User: What surface does this 81-residue minibinder cover on its target, a bacterial PGL/p-HBAD biosynthesis glycosyltransferase?

Target: MQKQPLKVSIVTPVLNAADTIADCIKSVTAQTWSNVEHVIVDGGSTDGTIGIIRKNAGSDTIFISEPDKGIYDAMNKGIFLAAGDLVAVLNADDVYAADDVIERVTRCFMEQDVNACYGDLLYVDKTNMDRIVRYWHAGTFVREKFRRGWMPPHPTFFARRQLFERYGAFDLSYPIAADYELMLRLLYKHRISVAYIPEVLVKMRTGGKSAPSLKTAWKVFRENHNAWSSNRLNTSLSTFVLKPLLKTVQYVQPLSEP

Starting binder: MSSVAVRAAAAVKAVVVEETREFLKKKKGDNDDDDEEFLERLYKKLHPVFIEARRNYKGGGFRDLSPLSSALSLVRLLFFR

Modelled complex:
């Protein structure tokens, strides 16, 4: 019996990205690996983004549009909606660097017994993606690099979807550095096996956070410190959320159950 | 609201009610490991509900699941702080 090829879910959070979303979608539809679904999570765009998505979406696209509580909330929605064996996030203003990125990733997972992988990142000009601004050479995984503030470039990170069932997704109590907290929790705390692909996987437009304010830098520092010191990353919300939710659900349900 | 969305919301509620009743029957104290196991089991039961709902939103290659927003909101409260 022949095994089905690995299914890869690409999660794209998007809010008002009319200028860039078509390029993002094209980079996914151009991939040589055919078993790809694109999970596009729109936060309620009002600038024509939704029309552009509908016009450019590939044949296996999952779409949802609703207000969100920030980019990591949208990422979490997409991760939960994903049906793939592997999941990765590609932001609406980023693109995969080559047509064979997903094929290289799936080959890595098939040839190595790993639960995640990452690669290198190119920072490119906002309006000219052929103009390279900076190269992030991530390098081979060394767990202790986290103590020096290193993490894998999150835009290049692919993981088995079931890791999010087991260990959780983005913790929204980290409004800026939820990606750092996730990498620390999976790779440092839980020691999830990971492989480095020594190739550029993603081009990231420089419109990102290249020169943060002192206030933003302090917030990042605090969030990173809290991620290390907290043994409560898996703290249950059941007392504050589950009981009120269950009370509401039980009120709606019939009471005739024996 | 579409009939698929109504059925998905009902299925989410049913899973949550049943799993919570089982959890409360067996809970022996305030143990965080039991809470984590419960949430993982709940996730594993809720995820197929949404995968099945996806199958029922036929439309060629573009499937708009926006009508599932209310059911997804319940899941968000449980799993996405």
């Amino acid at each position: 019996m022949q095994k089905q090829p690995l299914k890869v879910s690409i999660v794209t959070p998007v809010l008002n990205a009319a200028d860039t979303i078509a390029d993002c979608i094209k980079s996914v539809t151009a991939q040589t690996w055919s078993n790809v679904e694109h999970v596009i999570v729109d936060g309620g765009s009002t600038d024509g983004t939704i029309g552009i998505i509908r016009k450019n979406a590939g044949s296996d696209t999952i779409f949802i549009s609703e207000p969100d509580k920030g980019i990591y909330d949208a990422m979490n929605k997409g991760i939960f909606l994903a049906a793939g064996d592997l999941v990765a996030v590609l932001n609406a203003d980023d693109v995969y660097a080559a047509d064979d990125v997903i094929e290289r990733v799936t080959r890595c997972f098939m040839e190595q017994d790993v639960n995640a992988c990452y690669g290198d990142l190119l920072y490119v000009d906002k309006t000219n993606m052929d103009r390279i601004v900076r190269y992030w050479h991530a390098g081979t995984f060394v767990r202790e690099k986290f103590r020096r503030g290193w993490m894998p470039p999150h835009p290049t990170f692919f993981a088995r979807r079931q890791l999010f069932e087991r260990y959780g997704a983005f913790d929204l109590s980290y409004p800026i550095a939820a990606d750092y907290e996730l990498m620390l929790r999976l790779l440092y705390k839980h020691r999830i096996s990971v492989a480095y692909i020594p190739e550029v996987l993603v081009k990231m437009r420089t419109g990102g956070k290249s020169a943060p304010s002192l206030k933003t830098a302090w917030k990042v520092f605090r969030e990173n410190h809290n991620a290390w010191s907290s043994n409560r990353l898996n703290t249950s919300l059941s007392t504050f959320v589950l009981k009120p939710l269950l009370k509401t659900v039980q009120y709606v349900q019939p009471l005739s159950e024996p | 609201m579409s009939s698929v969305a109504v059925r998905a919301a009902a299925a989410v509620k049913a899973v949550v009610v049943e799993e919570t009743r089982e959890f409360l029957k067996k809970k022996k104290g305030d143990n965080d490991d039991d809470d984590e196991e419960f949430l993982e089991r709940l996730y594993k039961k809720l995820h197929p509900v949404f995968i099945e709902a996806r199958r029922n939103y036929k439309g060629g290659g573009f499937r708009d699941l926006s009508p599932l927003s209310s059911a997804l909101s319940l899941v968000r409260l449980l799993f996405f702080r």

Advisor: It covers an exposed strand around target Thr61 to Phe63 and a neighbouring hydrophobic patch at target Phe80 and Leu81. All structures and binding effects here are computed, with nothing measured. Each mutant is compared with its parent, the best design so far.

User: Binder Phe80 rests against target Asn76 and Phe80. Any binding penalty from threonine in its place?

Advisor: None; it's a predicted bonus, and this becomes the parent. Threonine only grazes target Asp171, but binder Leu72 gains target Leu81 and binder Phe79 gains target Asn76. Removing the ring may let those neighbours settle.

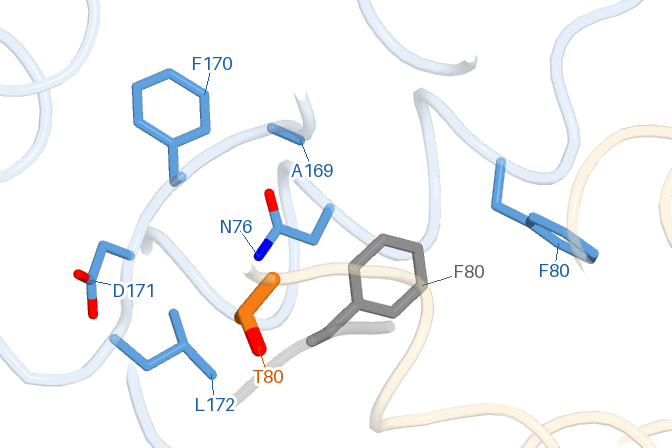
Threonine (orange) in place of binder Phe80 (gray), with target residues including Asn76, Phe80 and Asp171 in blue. In every panel, a dashed line is a polar contact in that particular model; the text counts only contacts that most of the models share.

User: Binder Arg63 and Leu65 pair with the target strand and touch its Ile62, while binder Leu78 brushes target Phe80. Does affinity improve with tyrosine, phenylalanine and glutamine in their respective places?

Advisor: No, predicted affinity drops sharply, and no reliable pose emerges. Two rings might crowd the strand pairing, but the substitutions can't be judged separately.

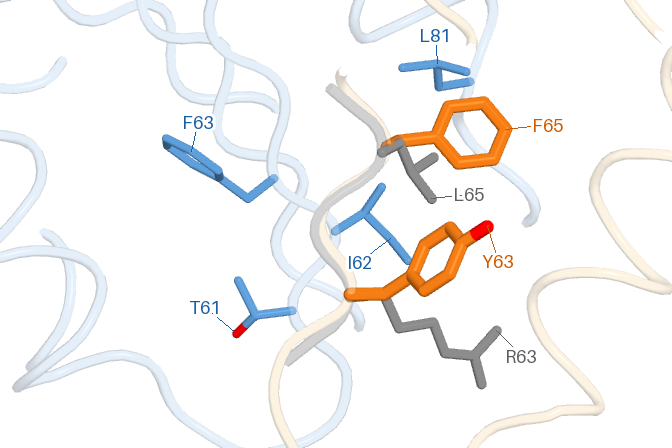
Tyrosine and phenylalanine in place of binder Arg63 and Leu65, near target Thr61, Ile62, Phe63 and Leu81.

User: Binder Arg54, near target Lys7, salt-bridges target Glu37, touches Ile62 and hydrogen-bonds to Leu81's backbone. Is complex formation favoured or disfavoured by lysine in its place?

Advisor: Strongly disfavoured in the prediction, with no dependable placement. Lysine keeps the charge, so arginine's reach and branched hydrogen-bonding head probably matter.

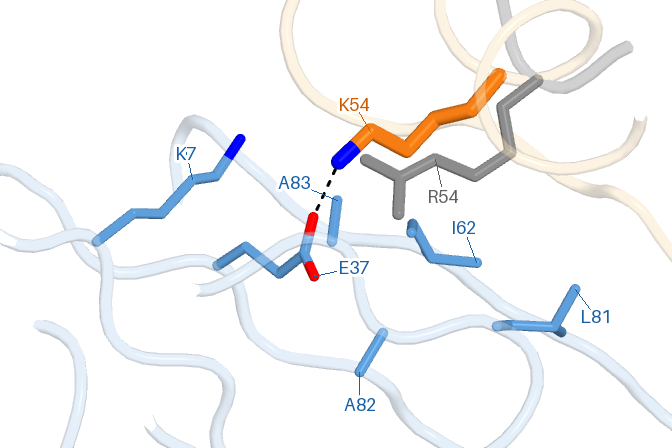
Lysine in place of binder Arg54, near target Lys7, Glu37, Ile62 and Leu81.

User: Any penalty from leucine in place of binder Arg63, which makes backbone bonds to target Thr61 and Phe63 and lies against Ile62?

Advisor: Yes, a large predicted penalty, leaving the pose uncertain. Leucine could make the same backbone bonds, so this site may prefer a long, polar-tipped side chain.

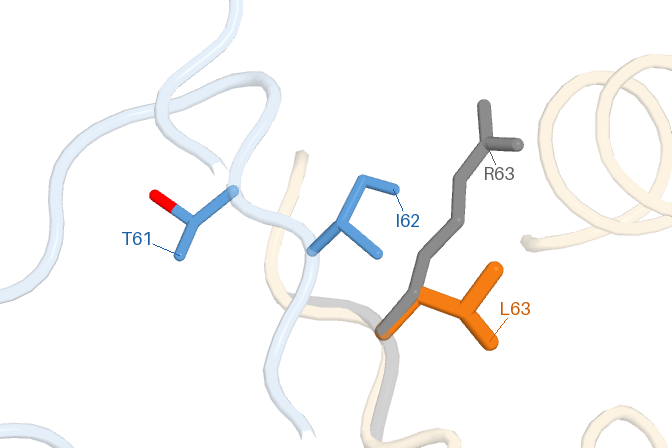
Leucine in place of binder Arg63, beside target Thr61 and Ile62.

User: Binder Asp32 salt-bridges target Arg232, binder Lys44 skims target Glu165, and binder Arg54 holds target Glu37. Does affinity improve with alanine, arginine and glycine in their respective places?

Advisor: No, computed affinity falls steeply, without a credible complex. Losing binder Arg54 is the likeliest cause, given the lysine result, though the others could contribute.

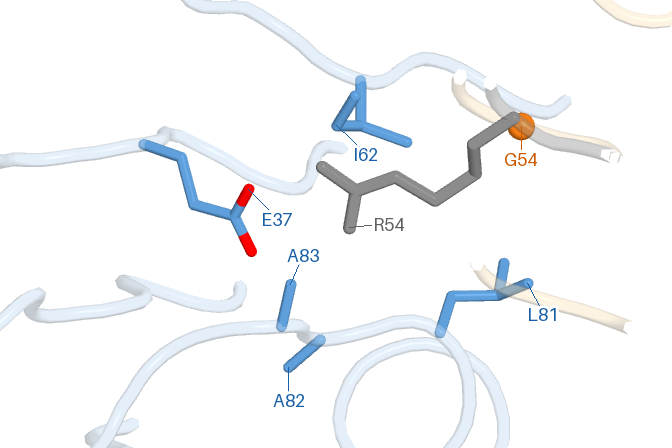
Glycine in place of binder Arg54, overlaid on the parent's pose near target Glu37, Ile62 and Leu81.

User: Binder Phe62 nestles among target Ile53, Arg54, Ala57, Thr61 and Phe63. Is association favoured or disfavoured by histidine in its place?

Advisor: Heavily disfavoured, the prediction says, with no trustworthy pose. A smaller, more polar ring probably fills this largely hydrophobic pocket poorly.

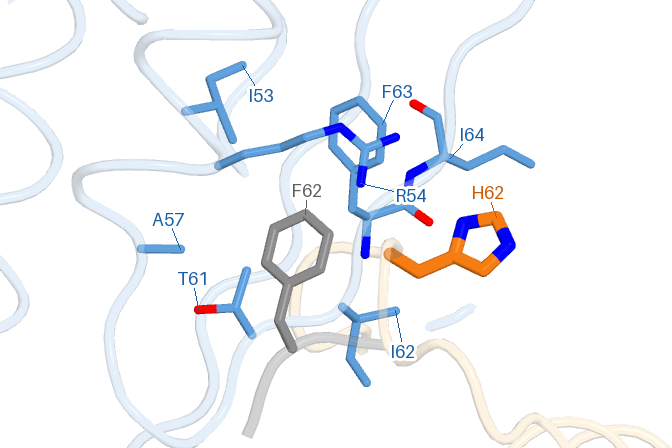
Histidine in place of binder Phe62, overlaid on the parent's pose near target Ile53, Arg54, Ala57 and Phe63.

User: Any penalty from isoleucine in place of binder Gly61, a loop residue whose backbone bonds to target Thr61?

Advisor: Yes, a severe predicted one, and the docking becomes uncertain. Glycine may allow a turn into the strand that a branched residue resists.

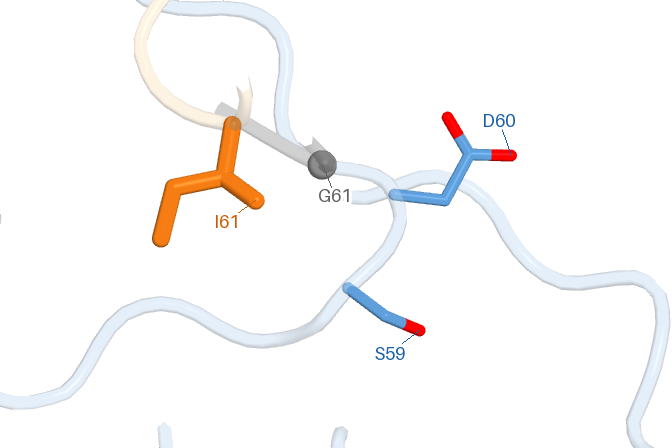
Isoleucine in place of binder Gly61, overlaid on the parent's pose near target Ser59 and Asp60.

User: Binder Leu39 has no lasting contact, binder Tyr43 touches target Phe80 and Glu165, and binder Arg81 lies near target Arg185 and Lys189. Does affinity improve with lysine, tryptophan and glutamine in their respective places?

Advisor: Yes, predicted affinity improves, and all three carry forward. Tryptophan keeps tyrosine's contacts and adds target Ile79, Phe164 and Ala169. Glutamine brushes target Asp171, and lysine finds no steady partner. Broader packing and less charge repulsion could both help.

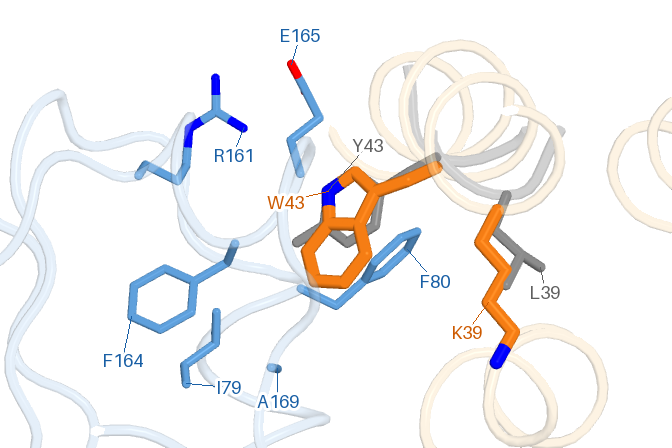
Tryptophan and lysine in place of binder Tyr43 and Leu39, with target Ile79, Phe80, Phe164 and Glu165.

User: Is complex formation favoured or disfavoured by arginine in place of binder Lys44, which just reaches target Glu165?

Advisor: Neither; predicted formation is about the same, so the parent stays. Arginine salt-bridges target Glu165, but competition from water may cancel the benefit.

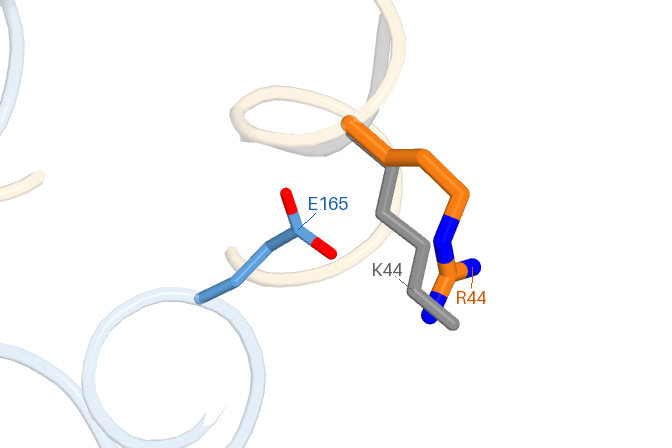
Arginine in place of binder Lys44, beside target Glu165.

User: Binder Glu40 touches target Glu165 and Arg166, binder Ile51 touches target Ala83, and binder Arg63 lines the target strand. Any penalty from arginine, methionine and tryptophan in their respective places?

Advisor: Yes, a predicted penalty. Methionine adds target Leu81 and Ala82, but arginine only skims target Glu165, and tryptophan keeps the backbone bonds while losing target Ile62. Binder Ser69 also loses its bond to target Glu66. Such losses plausibly outweigh the gains.

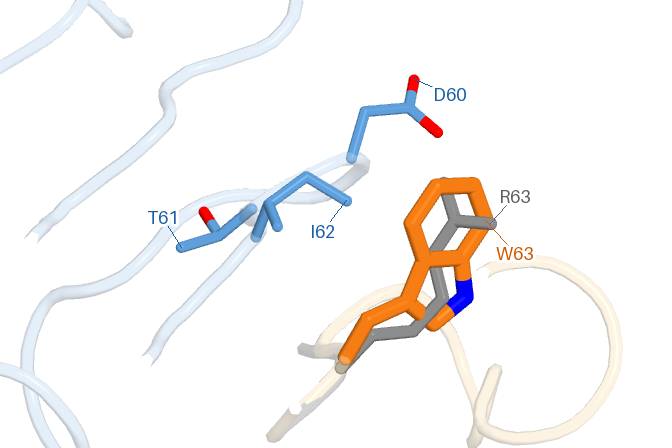
Tryptophan in place of binder Arg63, beside target Asp60, Thr61 and Ile62.

User: Binder Glu36 grazes target Lys189, binder Phe62 fills its pocket, and binder Val75 touches target Phe80. Does affinity improve with isoleucine, tryptophan and proline in their respective places?

Advisor: No, modelled affinity drops. Isoleucine brushes target Arg166, tryptophan occupies the pocket and proline still meets target Phe80, so contacts don't explain it. Proline may strain the binder's third helix.

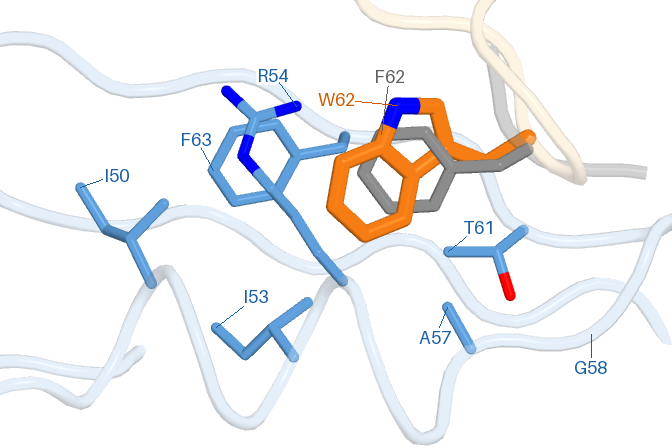
Tryptophan in place of binder Phe62, among target Ile53, Arg54, Ala57 and Phe63.

User: Binder Leu65 touches target Ile62 and bonds to target Phe63 through the backbone. Is association favoured or disfavoured by isoleucine in its place?

Advisor: Favoured in the prediction, making this the parent. Isoleucine keeps both contacts and adds target Leu81, while binder His47 and Gln81 gain hydrogen bonds to target Arg161 and Asp171, respectively. Branching near the backbone probably suits this extended stretch.

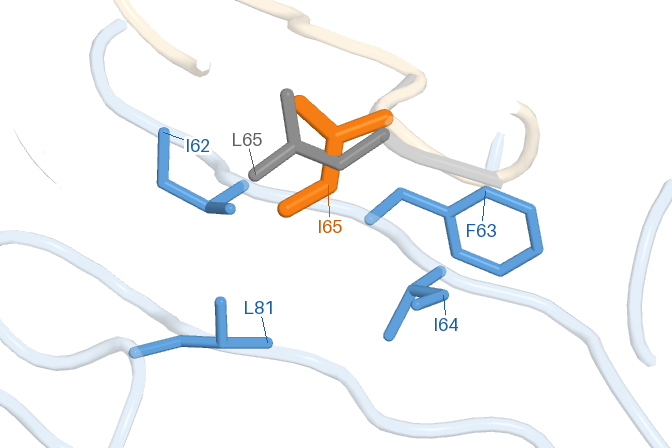
Isoleucine in place of binder Leu65, near target Ile62, Phe63 and Leu81.

User: Binder Glu40 touches target Arg166, binder Ser66 bonds to target Ser65's backbone, and binder Arg76 salt-bridges target Asp73. Any penalty from arginine, aspartate and valine in their respective places?

Advisor: Yes, a large computed penalty, and the binder shifts. Arginine bonds to target Arg166's backbone, aspartate has no stable partner, and valine meets target Asn76 and Lys77. Losing two polar anchors on the third helix may be responsible.

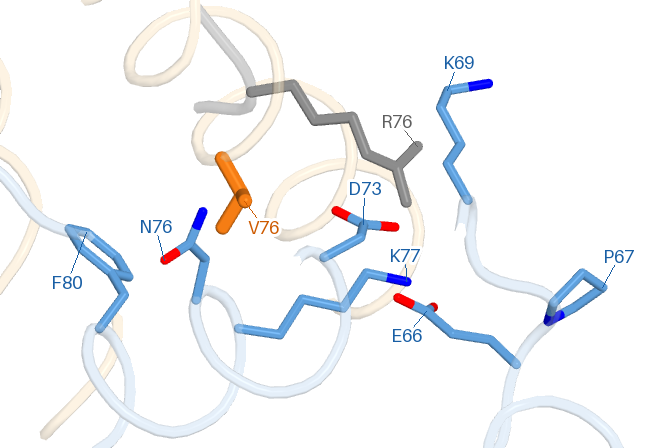
Valine in place of binder Arg76, near target Asp73, Asn76 and Lys77.

User: Binder Arg54 still links target Glu37, Ile62 and Leu81. Does lysine in its place improve this parent's affinity?

Advisor: No, predicted affinity again plunges, with no convincing pose. The gains elsewhere apparently cannot replace arginine's network.

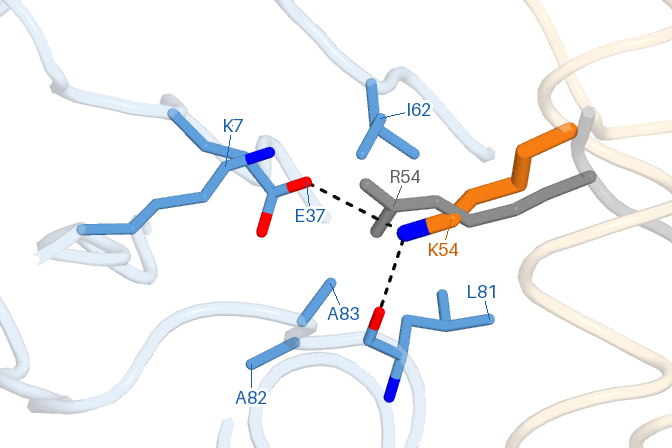
Lysine in place of binder Arg54, with target Glu37, Ile62 and Leu81.

User: Binder Ile65 touches target Ile62 and Leu81, binder Arg76 pairs with target Asp73, and binder Phe79 touches target Asn76 and Leu172. Is complex formation favoured or disfavoured by tyrosine, leucine and histidine in their respective places?

Advisor: Strongly disfavoured, as modelled. Tyrosine loses target Leu81, leucine meets target Asn76 and Lys77 without a salt bridge, and histidine disengages. Binder Arg63 also loses its backbone bond to target Thr61. The damage may be shared.

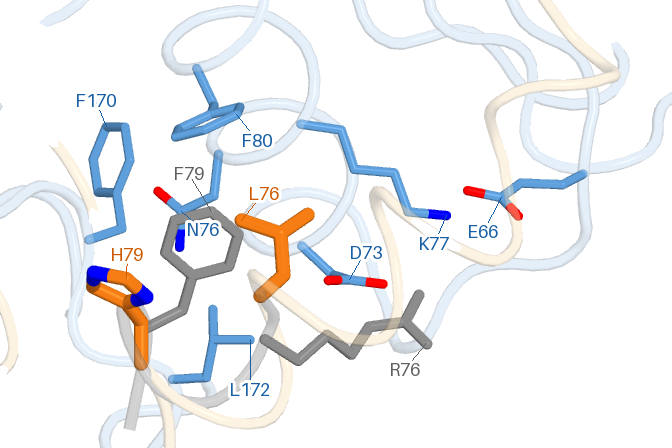
Leucine and histidine in place of binder Arg76 and Phe79, near target Asp73, Asn76, Lys77 and Leu172.

User: Any penalty from methionine alone in place of binder Ile51, which touches target Ala83?

Advisor: None predicted, and no bonus either, so the parent stays. Methionine adds target Leu81 and Ala82, perhaps offset by binder Trp43 losing target Ala169 and binder His47 losing its bond to target Arg161.

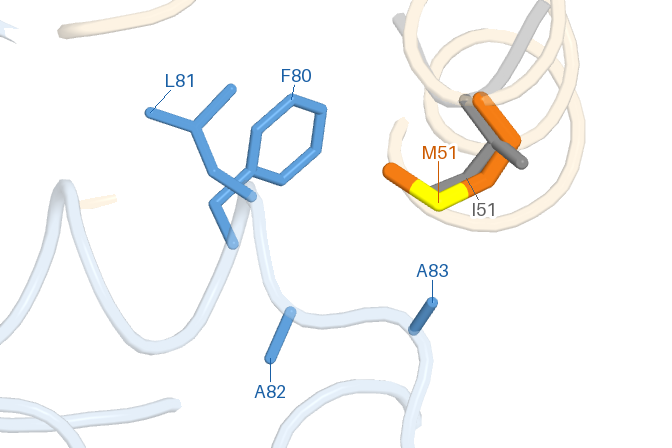
Methionine in place of binder Ile51, beside target Leu81, Ala82 and Ala83.

User: Binder Asp33 and Thr80 lack steady contacts, while binder Ile51 meets target Ala83. Does affinity improve with glutamate in place of Asp33, methionine in place of Ile51 and phenylalanine in place of Thr80?

Advisor: Yes, predicted affinity improves, giving a new parent. Methionine spans target Leu81 to Ala83, phenylalanine touches target Asn76, Phe80 and Ala169, and glutamate stays unengaged. Methionine alone was neutral, so the ring may help here, although removing it helped earlier and its effect isn't isolated.

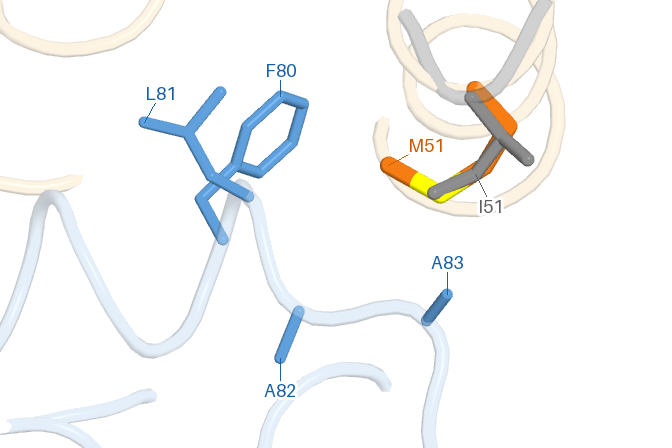
Methionine in place of binder Ile51 near target Phe80 to Ala83, with the old binder overlaid on the new pose.

User: Binder Lys44 still skims target Glu165. Is association now favoured or disfavoured by arginine in its place?

Advisor: Neither; the prediction hardly moves, and lysine stays. The salt bridge to target Glu165 forms, but binder Leu72 loses target Phe80. This charge pair again seems worth little.

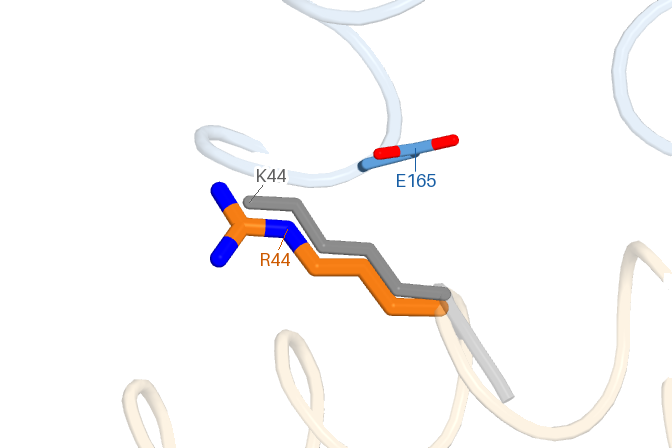
Arginine in place of binder Lys44, near target Glu165.

User: Which design comes out best, and what does this target want?

Advisor: The best carries Glu33, Lys39, Trp43, Met51, Ile65 and Gln81, and its predicted binding is far better than the starting binder's.

Its sequence: MSSVAVRAAAAVKAVVVEETREFLKKKKGDNDEDDEEFKERLWKKLHPVFMEARRNYKGGGFRDISPLSSALSLVRLLFFQ

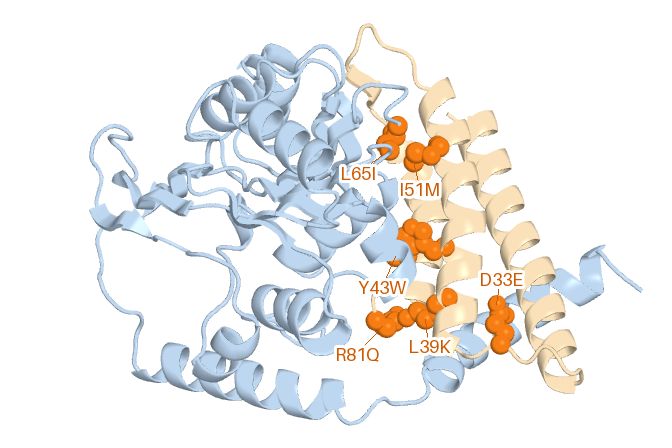
The final complex, with the target pale blue, the binder pale orange and side chains that differ from the start as orange spheres.

The predictions favour a binder that pairs with the target's exposed strand, using glycine at binder position 61, phenylalanine in the pocket at 62, arginine at 63 and isoleucine at 65. Binder position 54 needs arginine to link target Glu37 with the Leu81 backbone, since lysine's charge alone falls short.

Around target Phe80 and Leu81, they favour aromatic and hydrophobic cover from binder Trp43, Phe50, Leu72 and Val75, with isoleucine or methionine at 51. Binder His47, Ser66 and Arg76 supply polar anchors, though none is tested alone, and the preference at binder position 80 seems to depend on context.

They disfavour replacing binder Arg54 or Gly61, histidine at 62, and hydrophobic residues at 63. Rings at binder position 65, proline at 75 and uncharged residues at 76 are suspect, but appear only in combinations. An extra salt bridge from binder position 44 brings no predicted gain.